The target is a YCII-related domain-containing protein from an unclassified Novosphingobium, and the sequence shown may be just one domain of it. The site combines helical surface with a neighbouring loop, and the binder is an antibody Fv. Every structure here is predicted, and every verdict on binding is inferred from those structures rather than measured.

Target sequence: MGKYVMVVQSAAVPGKEAEYRDWYDAVHFHEICAIPGITGGRRLEPTGVAMGGDGPQSLVLYEIEADDPGAVMAEMAARSADGRITRSEFMDRSQSKLWIYADREMEG

Starting heavy and light chains: VH: EVQLVESGGGLIQPGGSLRLSCAASGFTFSDYPMSWVRQAPGKGLEWVSVIYLTETAEYADSVKGRFTISRDNSKNTLYLQMSSLRAEDTAVYYCAREYLMSLDYWGQGTMVTVSS VL: DIQMTQSPFTLSASVGDRVTITCRASQSVKKFLNWYQQKPGKAPKLLIYAVSMLGSGVPSRFSGSESGTDFTLTISSLQPEDFATYYCQQGLEVPYTFGQGTKVEIK

Predicted starting complex, target first:
């Protein structure tokens, strides 16, 4: 059983930012958190403080406790295909990126 | 307006077969998982089956192997094929749309009575 | 399978009363606890999803809350149209399971 973080960047279709935010808050976040192995998450937004350019419009960190983080990704893909994860007309799919990171154990 | 209308219920003998239909309108049927839920007379609600957009399905243990859920997206219709019917299958059968990890719209139900 | 246990099974109340119905899950259902209202001879209607989110057209006198695996539906001031049977349901995993129901009757 390992601990991981799934990092999700995304953005709204231009002009649909409020609808996208509301949908993500009410629907999408909870659908993702229903996936076995995902224990919670944090929805984040940019503050305007940055170095090297602006960050993504939407950033979500999901906590994972699982033996195989690849299985979590596979289940998310399956649920997207079968409709348990709903699609939104407000999401700009060209801006979506996702990674899974493991904790790095640092010495003292 | 979302509408779900069940049909095909009736009186059937034990061991018999029956097919229920649920006509959907007012939404894009192919975008939603769909469920059957039943209620025996005077009893509570029991989930029966769900079919996903991929047409893969899940079943309650009490009906697995005897009931088959299917959908025809070109006709906006959900089906439940019931076989090897038993007295304990006697219930009102509801179709319901799944949205937001919940059953947000339900039909009026169709009565299935399994009796000798 | 996740079992959902409702209490009470029957509740007598008067119009204007504050009504509380409790549901306990046999294990964590995360946020995937829903409440349905069913009137005699009618189909169930979604009241609350995700513990506390009001369904479409549901009056604000209905609210939901959680503490661990215990969930509560509250009607702040009972109205004549609220005499019905209420079911909790977990939506986390198949088989989706319902509580046994709580019938709210006029006193």
């Amino acid at each position: 059983m390992g601990k991981y973080v799934m990092v999700v960047q995304s953005a709204a279709v231009p002009g649909k930012e409020a609808e996208y935010r509301d949908w993500y808050d009410a629907v999408h976040f909870h659908e993702i958190c229903a996936i076995p192995g995902i224990t919670g998450g944090r929805r984040l937004e940019p503050t305007g403080v940055a170095m090297g350019g602006d960050g993504p419009q939407s950033l979500v960190l999901y906590e994972i406790e699982a033996d195989d983080p690849g299985a979590v990704m596979a289940e998310m893909a399956a649920r997207s295909a079968d409709g348990r994860i709903t699609r939104s007309e407000f999401m700009d799919r060209s801006q979506s990126k996702l990674w899974i990171y493991a904790d790095r154990e640092m010495e003292g | 307006e979302v509408q779900l209308v069940e049909s095909g219920g009736g009186l059937i003998q034990p061991g018999g077969s029956l097919r229920l239909s649920c006509a959907a309108s007012g939404f894009t049927f192919s975008d939603y998982p769909m469920s059957w839920v039943r209620q025996a007379p005077g009893k509570g609600l029991e989930w029966v089956s769900v079919i996903y957009l991929t047409e893969t399905a899940e079943y309650a243990d009490s009906v697995k192997g005897r009931f088959t859920i299917s959908r025809d997206n070109s006709k906006n219709t959900l089906y439940l094929q019931m076989s090897s019917l038993r007295a304990e299958d006697t219930a009102v059968y509801y179709c319901a749309r799944e949205y937001l990890m919940s059953l947000d719209y339900w039909g009026q139900g169709t009565m299935v009575t399994v009796s000798s | 399978d996740i079992q959902m246990t409702q209490s009470p099974f029957t509740l007598s109340a008067s119009v204007g009363d504050r009504v509380t119905i409790t549901c306990r899950a046999s294990q964590s259902v995360k946020k995937f606890l829903n409440w349905y209202q069913q009137k005699p001879g009618k189909a169930p209607k979604l009241l609350i999803y995700a513990v506390s989110m009001l369904g479409s057209g549901v009056p604000s006198r209905f609210s939901g809350s959680e503490s661990g695996t215990d969930f509560t539906l509250t009607i702040s001031s009972l109205q004549p149209e609220d005499f019905a049977t209420y079911y909790c349901q977990q939506g986390l995993e198949v088989p989706y399971t319902f509580g046994q129901g709580t019938k709210v009757e006029i006193k």

Numbering runs sequentially along each chain rather than following an antibody scheme. At the start, heavy-chain D31, P33, Y52, L53, T54 and Y99 cover the target's A81–R87 stretch, while heavy-chain L100 touches target V27. Light-chain K30, F32 and L92 meet the region around target H30–I38. Each candidate is made from, and compared with, the best design so far.

## Candidate 1

Heavy-chain D31Y+L53R+L100F with light-chain F32R is predicted to be severely damaging. Heavy-chain D31 originally forms a salt bridge with target R87, which tyrosine cannot replace, and the hydrophobic heavy-chain L53 and light-chain F32 both become charged. No reliable binding pose emerges, so the new contacts are unknown.

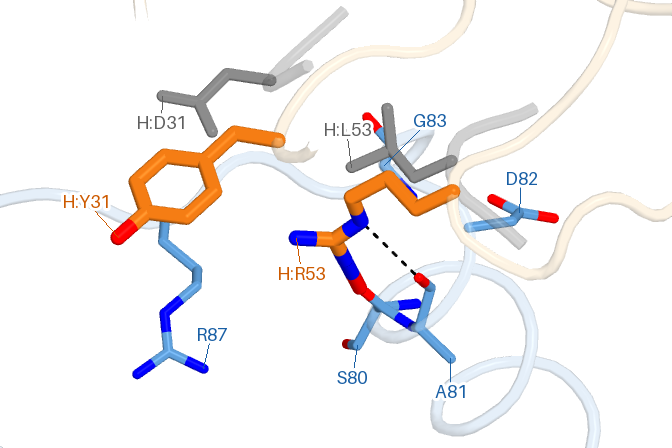
Heavy-chain L53R and D31Y near target D82, G83 and R87, with old side chains gray, new ones orange and target residues blue. The close-ups each come from a single predicted structure, whose polar contacts are dashed; the text goes by what most predictions agree on, which may be fewer bonds.

## Candidate 2

For heavy-chain T54R+M101Y, the prediction is heavily damaging. T54 sits against target A81 and D82, while M101 only grazes target A34. Both replacements are bulkier and may be hard to accommodate, but the complex is too uncertain to show this.

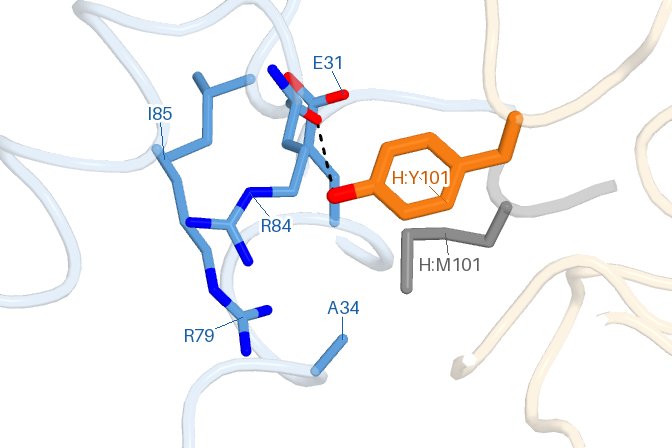
Heavy-chain M101Y near target E31, A34 and R84.

## Candidate 3

Combining heavy-chain P33L+T54K with light-chain K30V+F32S is predicted to be very damaging, and leaves the binder without a dependable placement. Valine lacks the amine that light-chain K30 offers to the target backbone at C33, I35 and I38. Serine gives up the ring that light-chain F32 lays against target H30, C33 and A34. The heavy-chain edits, beside target A81–G83, may also contribute.

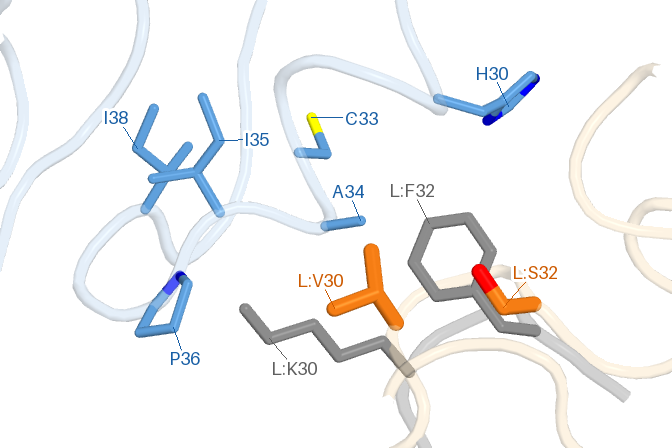
Light-chain K30V and F32S near target H30, C33, A34 and I38.

## Candidate 4

Heavy-chain Y99R with light-chain K31R is predicted to be strongly damaging. Heavy-chain Y99 rests on target T86, whereas light-chain K31 has no consistent partner. Trading an aromatic contact for a charge is the likelier cause, though no trustworthy pose is available to check.

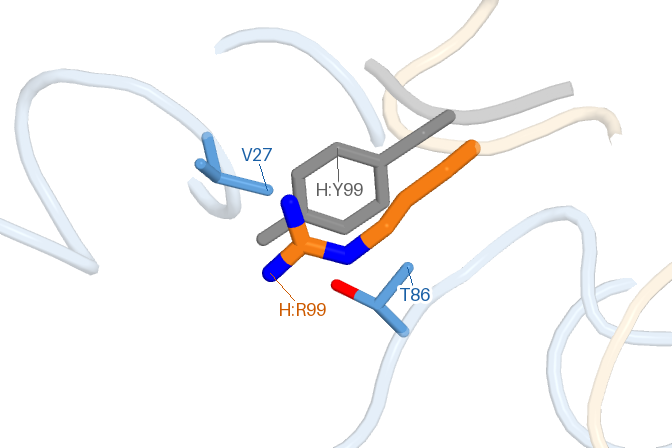
Heavy-chain Y99R near target V27 and T86.

## Candidate 5

Heavy-chain Y52R+L53K+L100F plus light-chain K30L comes out as severely damaging in the prediction, with the docking unresolved. Heavy-chain Y52 and L53 normally lie against target D82. Positive charges might seem a natural match for that aspartate, but target R84 and R87 are nearby and could repel them. The other edits cloud this reading.

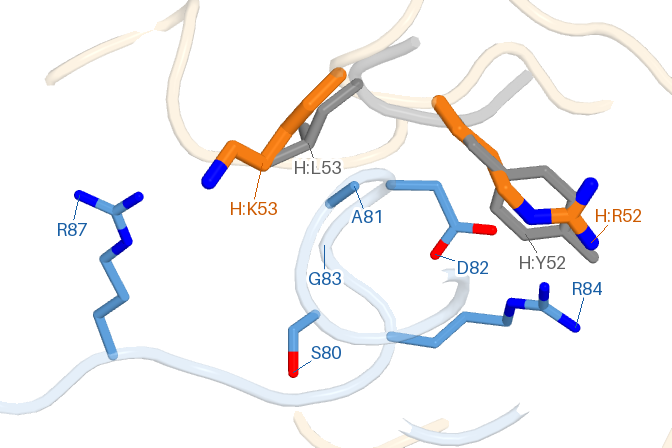
Heavy-chain L53K and Y52R near target D82, R84 and R87.

## Candidate 6

Heavy-chain L53T with light-chain K31Q is predicted to be tolerated, leaving the design about level. Threonine keeps the backbone-to-backbone hydrogen bond with target D82. It loses packing on G83 but adds hydrogen bonds to the target backbone at A81–G83, while the glutamine bonds to target H30. New hydrogen bonds need not bring a net gain, since polar groups must shed water to form them. The starting design remains the best so far.

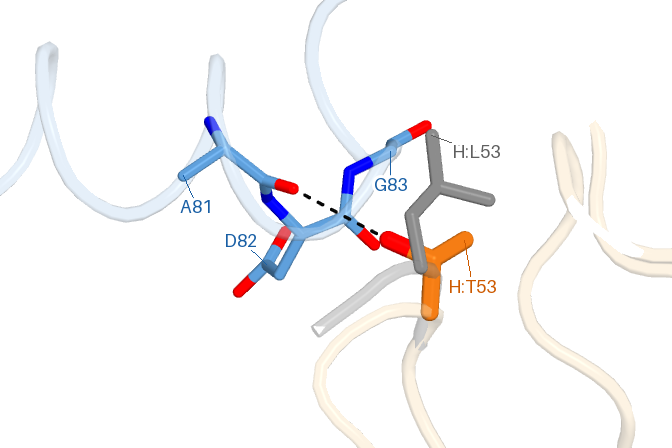
Heavy-chain L53T beside target A81, D82 and G83.

## Candidate 7

The prediction for heavy-chain P33Q+L100M with light-chain F32K+L92N is sharply damaging. Polar side chains replace the proline on target G83 and the light-chain residues on target A34, plausibly weakening hydrophobic packing. With no credible pose, the methionine's own effect cannot be read.

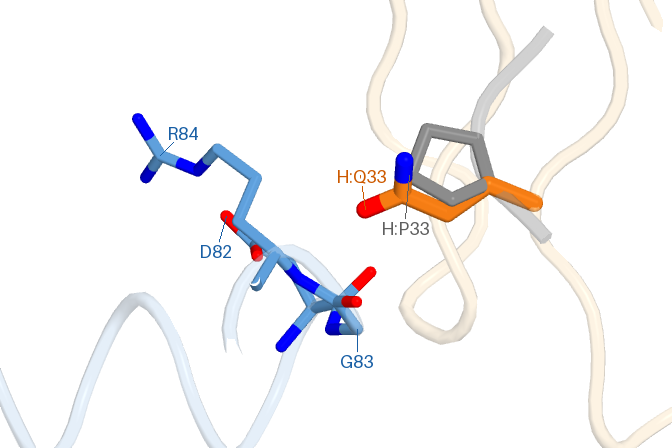
Heavy-chain P33Q near target D82, G83 and R84.

## Candidate 8

Heavy-chain M101R with light-chain M53R is predicted to be advantageous. Where heavy-chain M101 hardly reached the target, arginine forms a salt bridge with E31 and a hydrogen bond to the R84 backbone, despite the like charge of target R79 nearby. Light-chain position 53, previously without a steady contact, now pairs with target D22 and lies against A26.

The pose shifts: heavy-chain L100 gains target T86 and light-chain K31 gains H30, while light-chain F32 leaves A34 and light-chain K30 loses its bond to I38. Reaching the helix's acidic residues probably explains the gain, though the arginines' shares cannot be separated. Both carry forward.

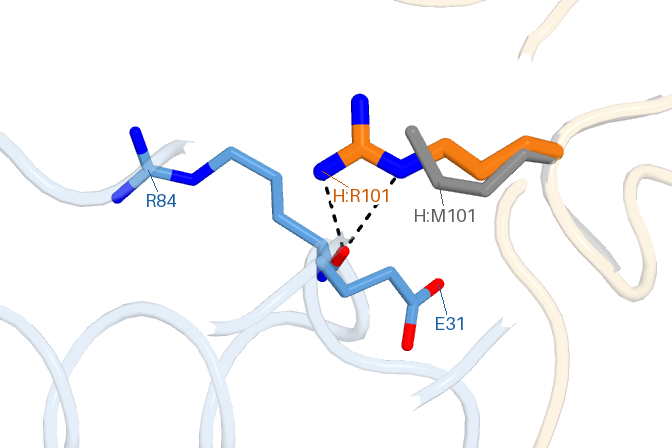
Heavy-chain M101R with target E31 and R84, the earlier binder overlaid on this candidate's pose.

## Candidate 9

Heavy-chain E55L+L103F is predicted to be advantageous, and becomes the best design so far. Neither position touches the target consistently, before or after, so contacts do not explain the improvement.

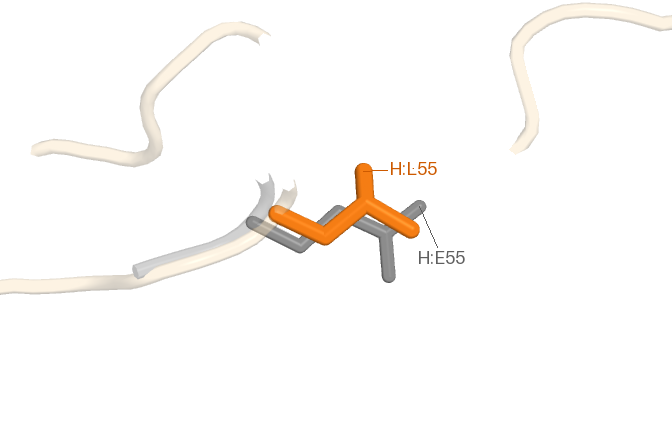
Heavy-chain E55L, with no target residue close enough to draw.

## Candidate 10

With heavy-chain Y32H+L100M and light-chain S52N+G91Q, the predicted effect is advantageous. Heavy-chain L100 lay against target V27 and T86; methionine keeps V27 and trades T86 for W23 and F90. Its flexible, unbranched side chain plausibly reaches further into this hydrophobic patch. Heavy-chain Y99 also gains a hydrogen bond to target E89.

The other edited positions make no steady contacts but could act indirectly. L100M also appeared in candidate 7, so it is no guarantee of improvement. The whole set carries forward.

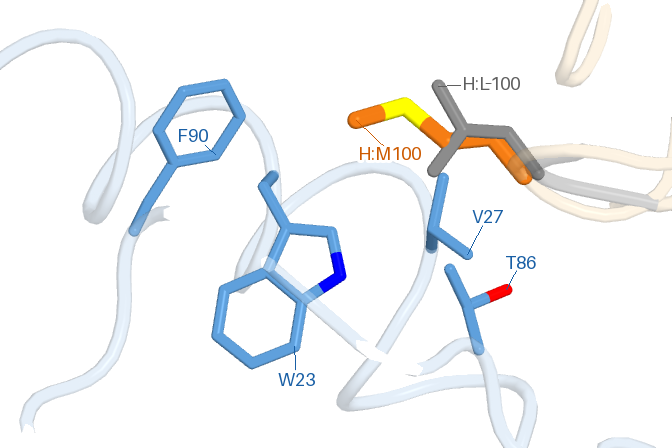
Heavy-chain L100M among target W23, V27, T86 and F90.

## Candidate 11

Light-chain F32L+R53K is predicted to be damaging, and is set aside. Leucine still touches target H30 but loses E31, while lysine keeps A26 but loses the salt bridge to D22. Heavy-chain R101 also loses its salt bridge to target E31, and new packing of light-chain L92 on A34 apparently does not compensate. Even conservative edits can give up useful reach and shape.

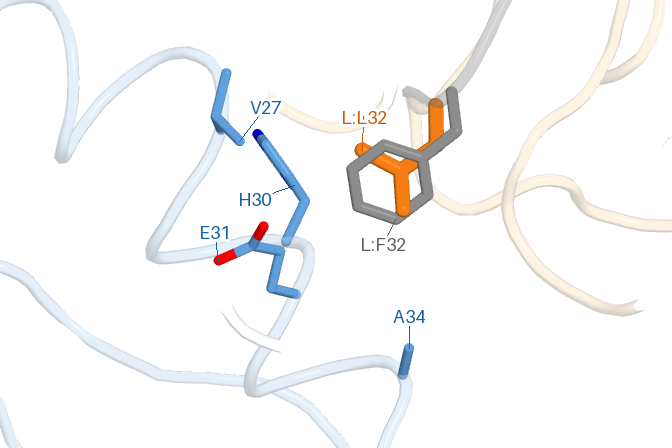
Light-chain F32L near target H30, E31 and A34.

## Candidate 12

Heavy-chain S30P+P33L+Y99L together with light-chain A50F is predicted to be badly damaging. Light-chain F50 extends its packing from target A26 to V27 and H30, and the pose shifts, restoring some earlier light-chain contacts. Heavy-chain L33 still touches target G83, but L99 loses both T86 and E89. Heavy-chain D31 also parts from target R87, and M100 from W23 and F90. The larger light-chain residue may displace the heavy chain, although the loss of tyrosine could also be responsible.

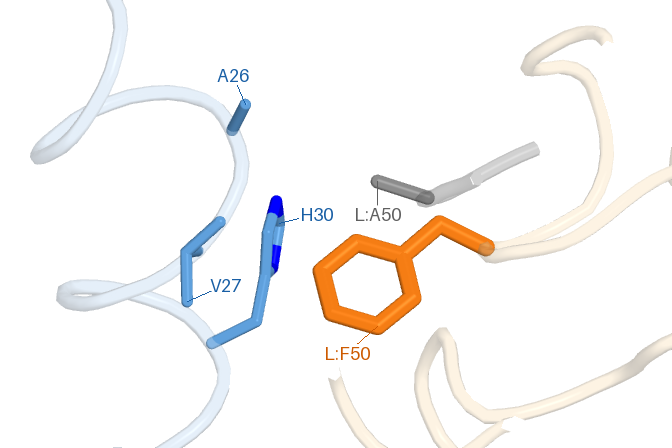
Light-chain A50F against target A26, V27 and H30.

## Candidate 13

Heavy-chain S30H+R101Y is predicted to be highly damaging. Position 30 has no steady contact either way. Tyrosine at 101 still lies against target E31 and bonds to the R84 backbone, but cannot form the salt bridge. This suggests that the charge matters more than simply filling the space, though S30H is not tested separately.

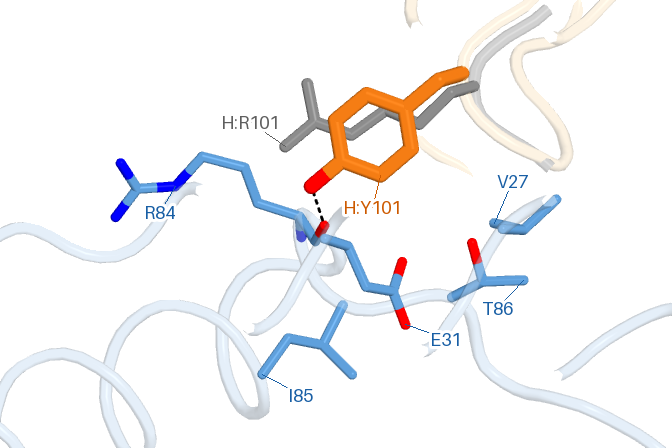
Heavy-chain R101Y near target E31 and R84.

## Candidate 14

Severe damage is predicted for heavy-chain D31G+P33S+Y52D+L53E, and no convincing pose remains. Glycine removes the partner of target R87, serine replaces the proline on G83, and acids replace the residues covering D82. Lost packing and repulsion from that aspartate are both plausible causes.

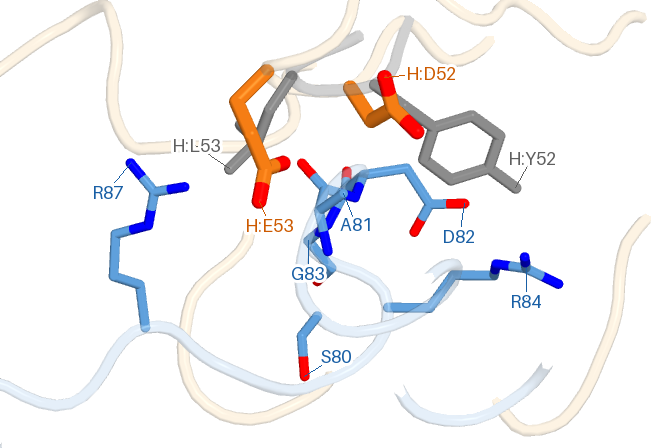
Heavy-chain L53E and Y52D near target D82, R84 and R87, overlaid on the earlier design's pose.

## Candidate 15

Heavy-chain D31Y+L53Y with light-chain A50D+R53Y is predicted to be deeply damaging. The edits remove the charged partners of target R87 and D22, add bulk beside D82 and put an acid where alanine met A26. The binder's position is too uncertain to single out a cause.

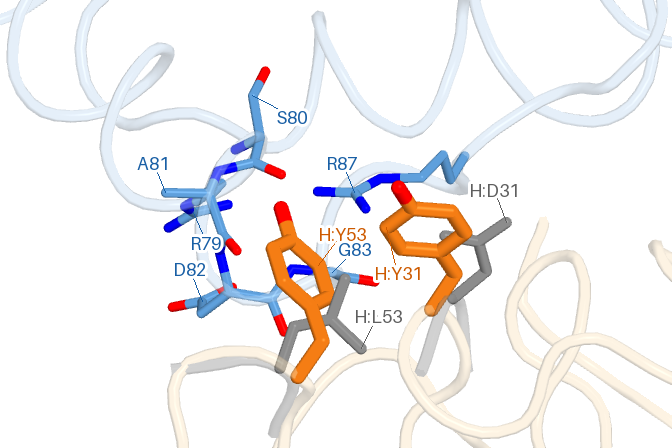
Heavy-chain L53Y and D31Y near target D82, G83 and R87, overlaid on the earlier design's pose.

## What this target wants

Candidate 10 is the best design overall, with a confidently modelled interface and a large predicted improvement over the start. It carries heavy-chain Y32H+E55L+L100M+M101R+L103F and light-chain S52N+M53R+G91Q.

Final heavy and light chains: VH: EVQLVESGGGLIQPGGSLRLSCAASGFTFSDHPMSWVRQAPGKGLEWVSVIYLTLTAEYADSVKGRFTISRDNSKNTLYLQMSSLRAEDTAVYYCAREYMRSFDYWGQGTMVTVSS VL: DIQMTQSPFTLSASVGDRVTITCRASQSVKKFLNWYQQKPGKAPKLLIYAVNRLGSGVPSRFSGSESGTDFTLTISSLQPEDFATYYCQQQLEVPYTFGQGTKVEIK

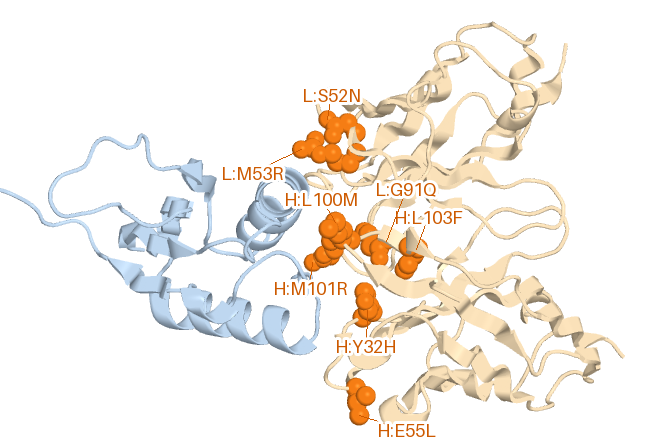
The final complex, with the target pale blue, the binder pale orange and side chains that differ from the start as orange spheres.

The predictions favor complementary charges around a hydrophobic patch. Arginines at heavy-chain 101 and light-chain 53 meet target E31 and D22, and aspartate at heavy-chain 31 meets R87. A flexible methionine at heavy-chain 100 suits target W23, V27 and F90, with heavy-chain Y99 supplying a ring for T86 and a hydroxyl for E89.

Over target A81–R84, they favor uncharged residues: heavy-chain P33, Y52, T54 and either leucine or threonine at 53. Along the helix, they favor aromatic light-chain Y49 on V27 and F32 on H30 and E31, with a small light-chain A50 on A26.

The predictions argue against breaking the salt bridges, placing either charge at heavy-chain 52–53, or replacing the aromatics at heavy-chain 99 and light-chain 32. Because every candidate combines edits, these preferences are inferences from groups of changes.